Interviewer: The target is an RNA polymerase sigma factor 70 region 4 type 2 domain-containing protein from Flavobacteriales: MKDQQKEFLALYESIHESFARFCHARAYGLMDPEDLISESVLKALEKFNQLRDKTAFLSFMFSIAKNIVNSKYRRLKFKGDYNEANAHRIPYEGLDAEMRYDVTVLYEALNQLSTKEKEAIILFEISGFSIKEVAKIQNSGESAVKQRLKRGRENLAKQFKSDQLEHETIGTRSSILMSMFL

The starting minibinder, 63 residues long, is: MKKSDSELFRELRSLLRELRRRADSGDDDVEELISEIRDLRDQASPEAYTDFTAIVLPFEPFR

Structure prediction before any mutation:
């Protein structure tokens, strides 16, 4: 058991920071991200002896985290408790009100994407994984991941444009981004 | 010596203000500012990194 724990920790250490970033983004509005991290690590350790190919460790960790999040979502939806108003929101507490709003706007836009598109955006843009790594995690080809990212970004851009009617300064914040997208 | 997440967000606010100022004046030479923003983000804790990214993603070019 201690030898397996040592091997697990060595593998986990190399991805810990990126995995934690994924958990913080993916748990937004749904559960405490530290609970997602700790539950994922505990379940992964329990199942580590079943992982035959250690080169699949990244996919293994993310599959566990995704299952935890999906299970939490199903429980909330089954009880009728899931909605934006009731979801736990845990942005970094050191942010001022304007920056907290910017975080909320992005996550609300992400939540309008399909689960695969949302997760691809989080993995690539927020967690910092390569296209190849995202492809492994999503069990997809690299071309499919690139198309998923493109579609997801286009859908985000549409939502930012739609929000422009309610936020007069959104054009200033987004103008550089929109020109780079086009 | 590592900057605190709070220091990183203060510097981010300053850089975003300058980015907005250049955009308003029609100055599209912003590559250095984007690079500085990325360097700040790379110093952030995992929690701060996700919120940092959420704030800057609309301004970042696609990789």
């Amino acid at each position: 058991m201690k030898d397996q724990q040592k091997e697990f920790l060595a593998l986990y250490e190399s991805i810990h920071e990126s995995f934690a970033r994924f958990c913080h983004a993916r748990a937004y509005g749904l559960m405490d991200p530290e609970d997602l991290i700790s539950e994922s690590v505990l379940k992964a350790l329990e199942k580590f002896n079943q992982l035959r190919d250690k080169t699949a460790f990244l996919s293994f960790m993310f599959s566990i985290a995704k299952n935890i999040v999906n299970s939490k979502y199903r429980r909330l939806k089954f009880k009728g408790d899931y909605n934006e108003a009731n979801a736990h929101r845990i942005p970094y507490e050191g942010l001022d009100a304007e920056m907290r709003y910017d975080v909320t706007v992005l996550y609300e836009a992400l939540n309008q994407l399909s689960t695969k598109e949302k997760e691809a955006i989080i993995l690539f843009e927020i967690s910092g994984f390569s296209i190849k790594e995202v492809a492994k995690i999503q069990n997809s080809g690299e071309s499919a991941v690139k198309q998923r990212l493109k579609r997801g970004r286009e859908n985000l851009a549409k939502q930012f444009k739609s929000d422009q009617l309610e936020h007069e300064t959104i054009g200033t914040r987004s103008s550089i981004l929109m020109s780079m997208f086009l | 010596m590592k900057k605190s997440d709070s220091e990183l967000f203060r510097e981010l606010r300053s850089l975003l203000r300058e980015l907005r100022r250049r955009a308003d004046s029609g100055d599209d030479d912003v590559e250095e500012l984007i690079s500085e923003i990325r360097d700040l983000r790379d110093q952030a804790s995992p929690e701060a990194y996700t919120d940092f990214t959420a704030i800057v993603l609309p301004f970042e070019p696609f990789r």

What does the site offer?

Designer: Mostly helices, with hydrophobic target residues such as M99, L106, I126 and F160 among charged ones such as E98, D102 and R153, plus a loop around G94. All structures and binding effects here are a model's estimates, not measurements. The starting binder has no reliable pose.

Interviewer: Does the binder mutation pair D5M/P58Y raise, lower or preserve binding?

Designer: It lowers predicted binding. Helix 1 loses a charge and helix 3 gains an aromatic ring, but neither design docks reliably, so contacts cannot say why.

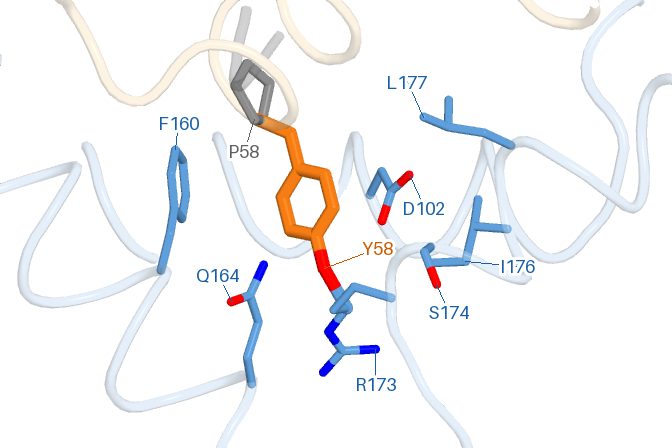
P58Y near target D102, F160 and L177, with the old side chain gray, the new one orange and target residues blue. Dashes in these pictures mark polar contacts in a single prediction; a bond that most other predictions lack is treated as absent in the text.

Interviewer: Any binding penalty from L57S?

Designer: None predicted, and no bonus either. This helix 3 position becomes small and polar, the pose stays uncertain, and we keep the starting design.

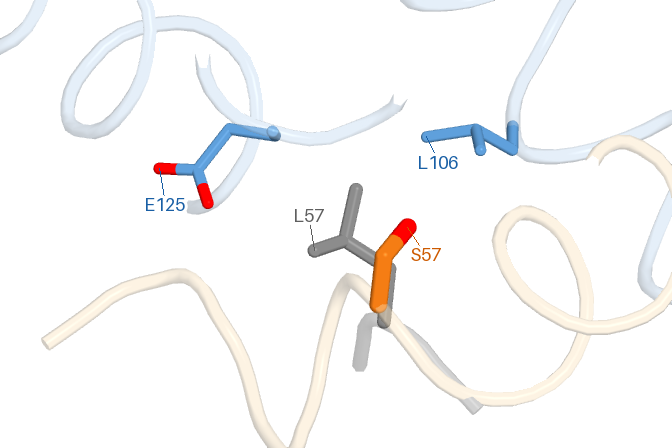
L57S with target L106 and E125.

Interviewer: Is complex formation favoured or disfavoured by T53N/I55L?

Designer: Favoured, in the model, and a credible pose appears. On helix 3, N53 rests against target I126 and hydrogen-bonds to its backbone, while L55 meets target M99 and V103. A polar anchor beside a hydrophobic contact plausibly settles the helix, though neither mutation is isolated. This becomes the current lead.

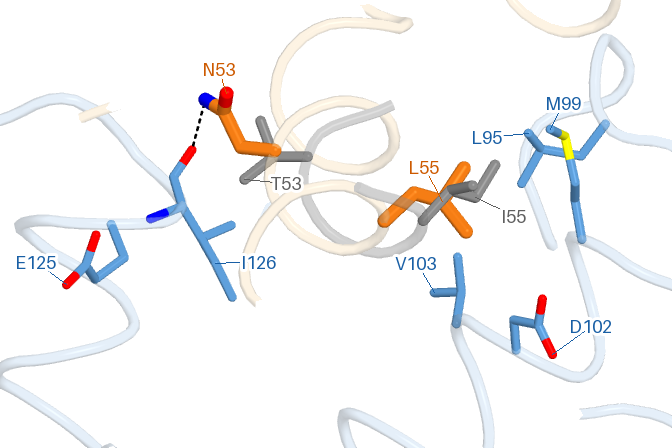
T53N/I55L with target M99, V103 and I126.

Interviewer: With P58E, would you call the binder stronger or weaker?

Designer: Weaker, by prediction. P58 lies against target L177 and F181, and with glutamate the pose becomes unreliable. A charge probably suits those nonpolar surroundings poorly.

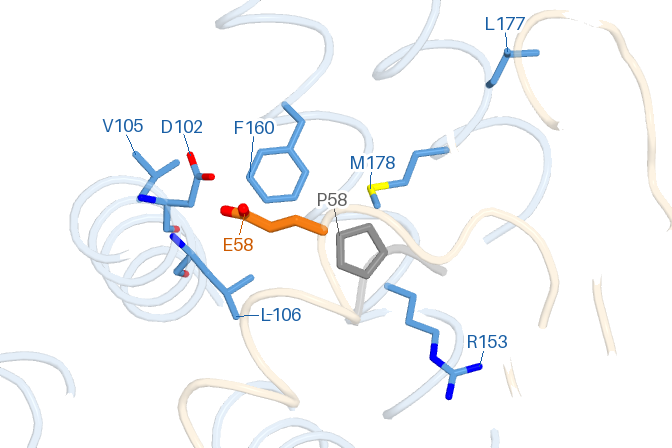
P58E with target D102, L106, F160 and L177.

Interviewer: Does R13I raise, lower or preserve binding?

Designer: It sharply lowers predicted binding. R13, on helix 1, forms salt bridges with target D96 and E98 and touches M99. Isoleucine offers neither charge nor hydrogen bonds to this acidic patch, which may be why the variant has no dependable pose.

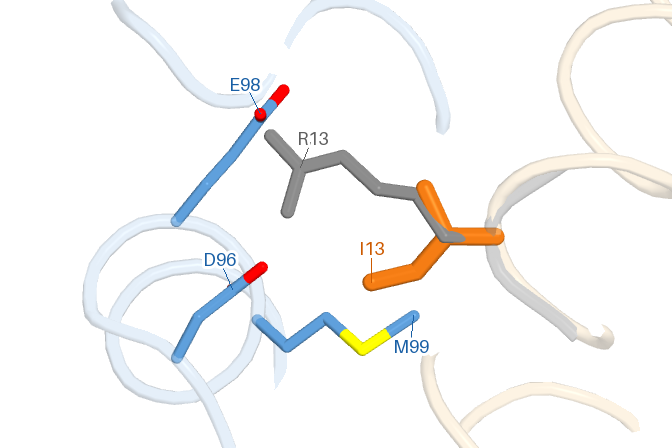
R13I laid onto the earlier pose, with target D96, E98 and M99.

Interviewer: Any penalty from E47F/A54I?

Designer: No computed penalty, and no bonus. On helix 3, A54 only grazes target L106 and Y107, whereas I54 nestles among them and V103, L110 and I126. But F47 keeps only H24 of the glutamate's target partners, dropping Y92, and binder L57 loses target L106. Gains and losses may cancel, and the current lead stays.

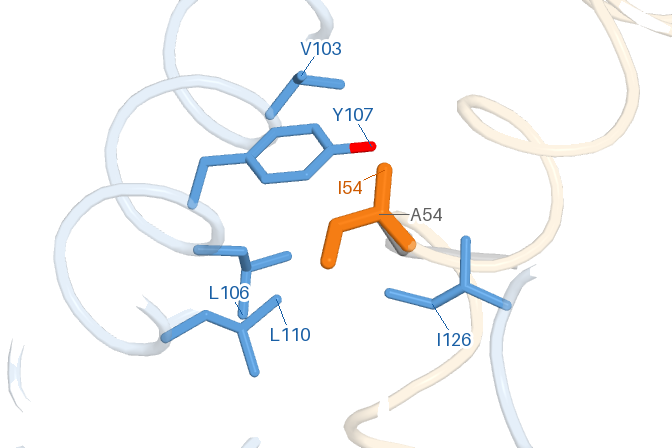
A54I with target V103, L106, Y107, L110 and I126.

Interviewer: Is complex formation favoured or disfavoured by L16E/R20S?

Designer: The prediction is disfavoured, with no trustworthy pose. On helix 1, L16 has no consistent target contact and R20 only brushes target I176, so contacts explain little. Making this helix more negative might hurt near the target's acidic patch.

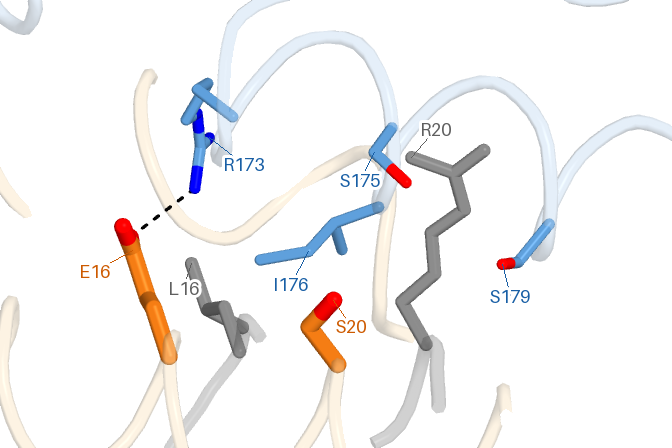
L16E/R20S with target R173, S175, I176 and S179.

Interviewer: Would F9L/R63H make a stronger or weaker binder?

Designer: Stronger, as modelled, and it becomes the current lead. On helix 1, F9 touches target Y92, L95 and M99, while L9 touches G94 and L95. At the tail, R63 hydrogen-bonds to the target F124 backbone and contacts E125, while H63 has no stable partner. The binder shifts, bringing its P46 onto target R21 and F62 onto R153, though its E60 nears the like-charged E125. The new seating may matter more than either side chain.

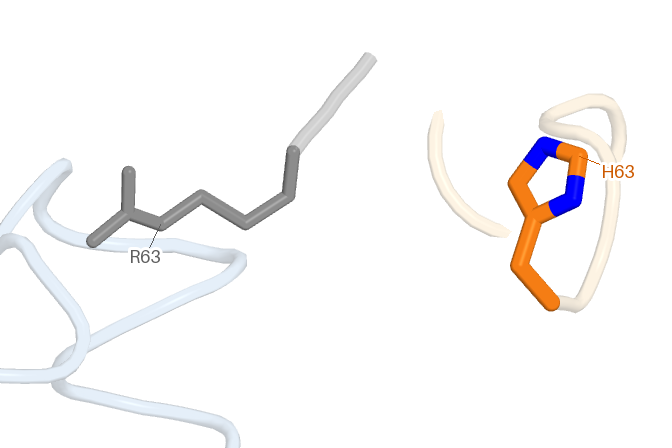
R63H with the old binder laid onto the new pose and no target residue close enough to draw.

Interviewer: What does L55F/F59Y do to binding?

Designer: It lowers it greatly in the prediction, leaving no reliable pose. L55 sits against target M99 and V103, where a ring may be too bulky. F59, also on helix 3, has no lasting target contact, but its mutation could share the blame.

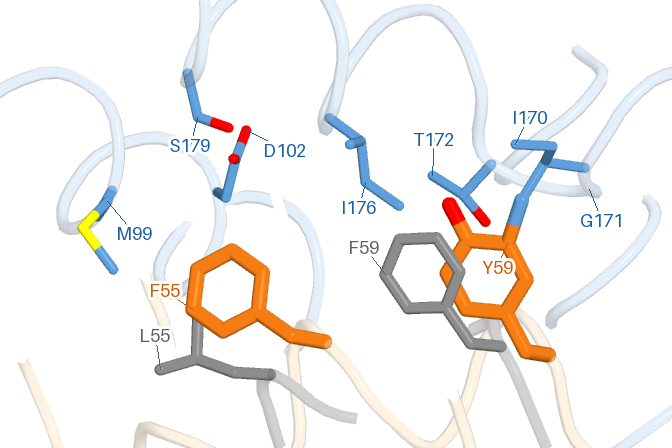
L55F/F59Y with target M99, D102 and I176.

Interviewer: Any penalty from F62L?

Designer: None; it's a predicted bonus, and we carry it forward. Both side chains, at the end of helix 3, lie against target R153, and binder N53 now also reaches target E125. The smaller leucine may let the helix settle more comfortably.

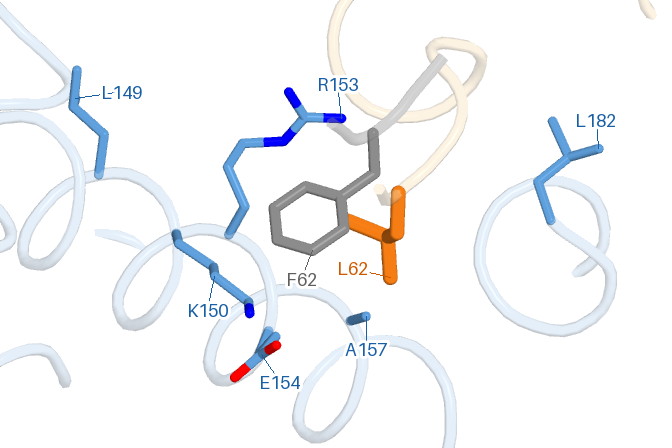
F62L with target K150, R153 and A157.

Interviewer: Is complex formation favoured or disfavoured by L57F/P58V?

Designer: Strongly disfavoured, in the model, and the docking becomes uncertain. L57 fits among target L106, E125 and R153, where phenylalanine could be crowded. The backbone at P58 hydrogen-bonds to target S179. This trial cannot separate the two mutations.

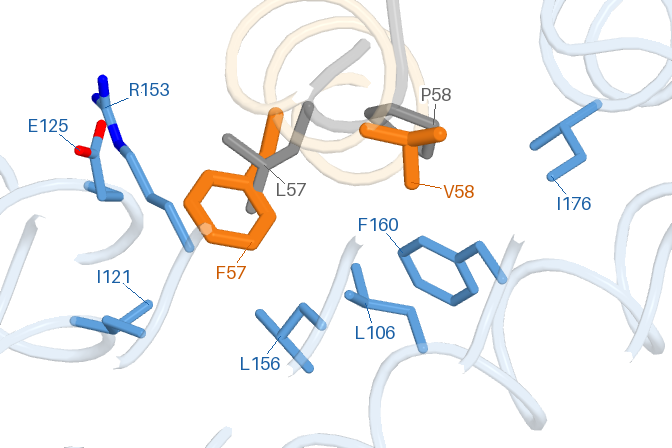
L57F/P58V with target L106, E125, R153 and F160.

Interviewer: Stronger or weaker with L9Y?

Designer: Predicted stronger, making it the current lead. Tyrosine keeps leucine's contacts with target G94 and L95 and adds Y92, perhaps because a broad ring covers the loop better. Binder R20 also gains contact with target E98 and a salt bridge to D102, while R13 loses its bridge to D96.

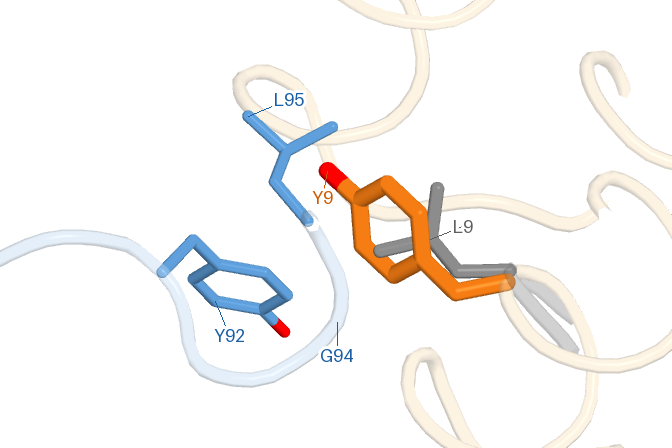
L9Y with target Y92, G94 and L95.

Interviewer: Does S25A/P58V raise, lower or preserve binding?

Designer: It lowers predicted binding steeply, and no clear pose survives. S25, on helix 1, has no regular target partner, while P58 now rests on target F160. Disturbing that contact may be costly, but valine is also nonpolar, so the cause is unclear.

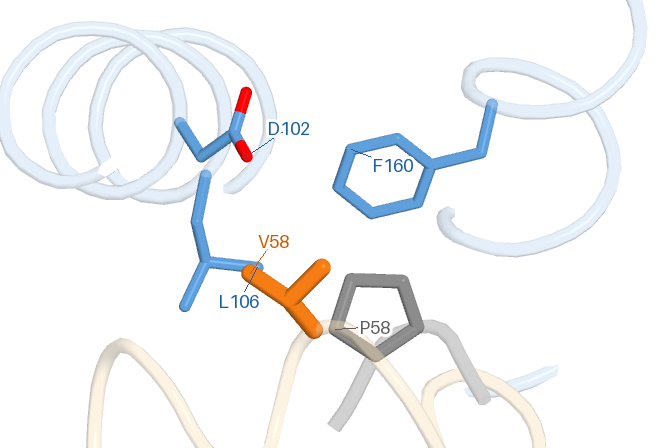
P58V laid onto the earlier pose, with target D102, L106 and F160.

Interviewer: Any penalty from P58V/P61L/L62R?

Designer: None; the model gives a bonus, and this becomes the current lead. V58 keeps target F160 and adds D102 and L106. Position 61 trades a backbone hydrogen bond to target R153 for leucine packing against L156, A157 and F160. Position 62 leaves R153, its arginine forming a salt bridge with target D102 and leaning on F160. The pose shifts, separating binder E47, N53 and A54 from target Y92, E125 and V103, respectively.

Removing both prolines may also regularise the end of helix 3. Since P58V appears in two earlier setbacks, its effect seems to depend on the accompanying mutations.

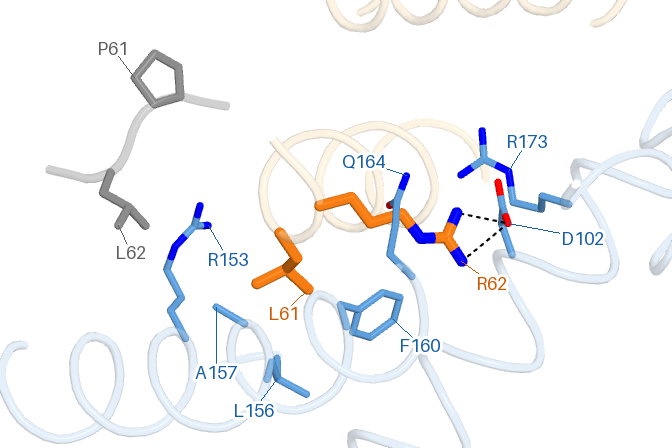
P61L/L62R with the old binder laid onto the new pose, near target D102, L156, A157 and F160.

Interviewer: Is complex formation favoured or disfavoured by N53I?

Designer: Heavily disfavoured, by prediction. Isoleucine still touches target I126 and adds F181, but loses the hydrogen bond to the I126 backbone. The binder moves: its L12 and L16 leave target M99, and R13 loses a hydrogen bond to the G94 backbone. Binder T50 and V56 gain target H24 and M180, but E47 approaches the like-charged E34. Asparagine probably holds the binder in register.

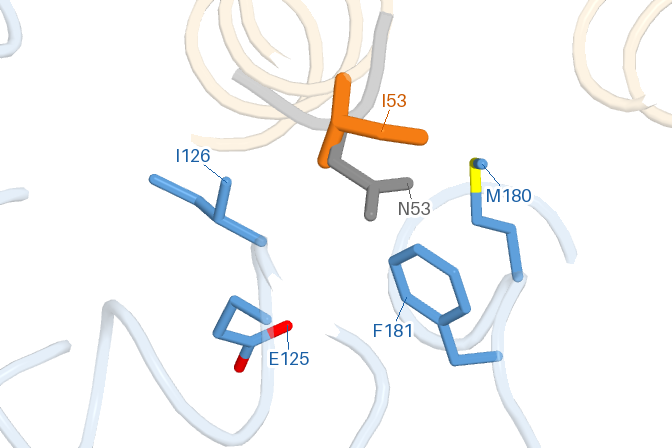
N53I with target E125, I126, M180 and F181.

Interviewer: Would T50V make it stronger or weaker?

Designer: Neither; predicted binding is comparable, so the current lead stays. Threonine and valine have similar shapes, and both contact target R21 and I126 from helix 3, suggesting the hydroxyl adds little.

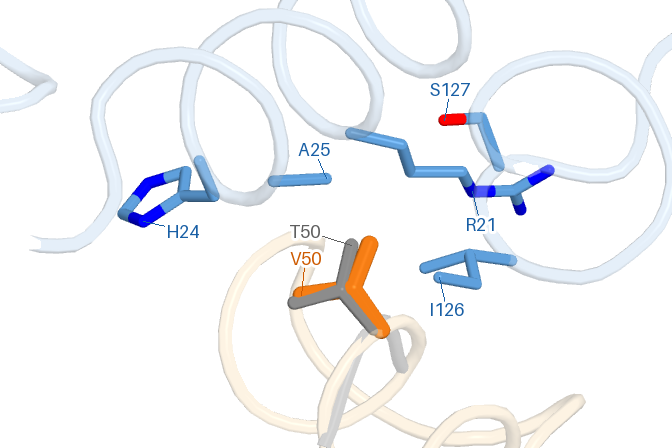
T50V with target R21, H24 and I126.

Interviewer: Which design is best overall?

Designer: The one carrying F9Y/T53N/I55L/P58V/P61L/F62R/R63H. It has a confident modelled interface and is predicted to bind far better than the start: MKKSDSELYRELRSLLRELRRRADSGDDDVEELISEIRDLRDQASPEAYTDFNALVLVFELRH

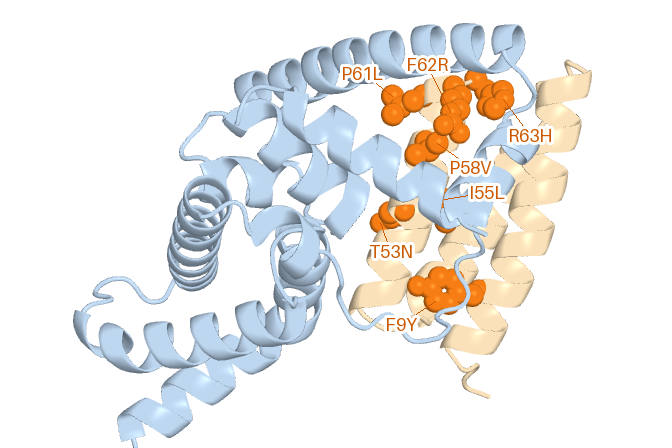
The final complex, with the target pale blue, the binder pale orange and side chains that differ from the start as orange spheres.

Interviewer: What does this target want from a binder?

Designer: On binder helix 3, the predictions favour asparagine at 53 to hydrogen-bond to the target I126 backbone. Aliphatic side chains at 55, 57, 58 and 61 cover target M99, V103, L106 and F160, while binder E60 and R62 pair with target R153 and D102.

On helix 1, they favour tyrosine at 9 against target G94 and L95, leucines at 12 and 16 on M99, and arginines at 13 and 20 facing the G94 backbone and the acidic D96, E98 and D102.

They argue against isoleucine at 13 or 53 and glutamate at 58. Aromatic rings at 55 and 57 and the loss of L16 and R20 also look risky, though those appear only in combinations. Extra hydrophobic contact alone does not guarantee better predicted binding, especially when it costs a polar anchor.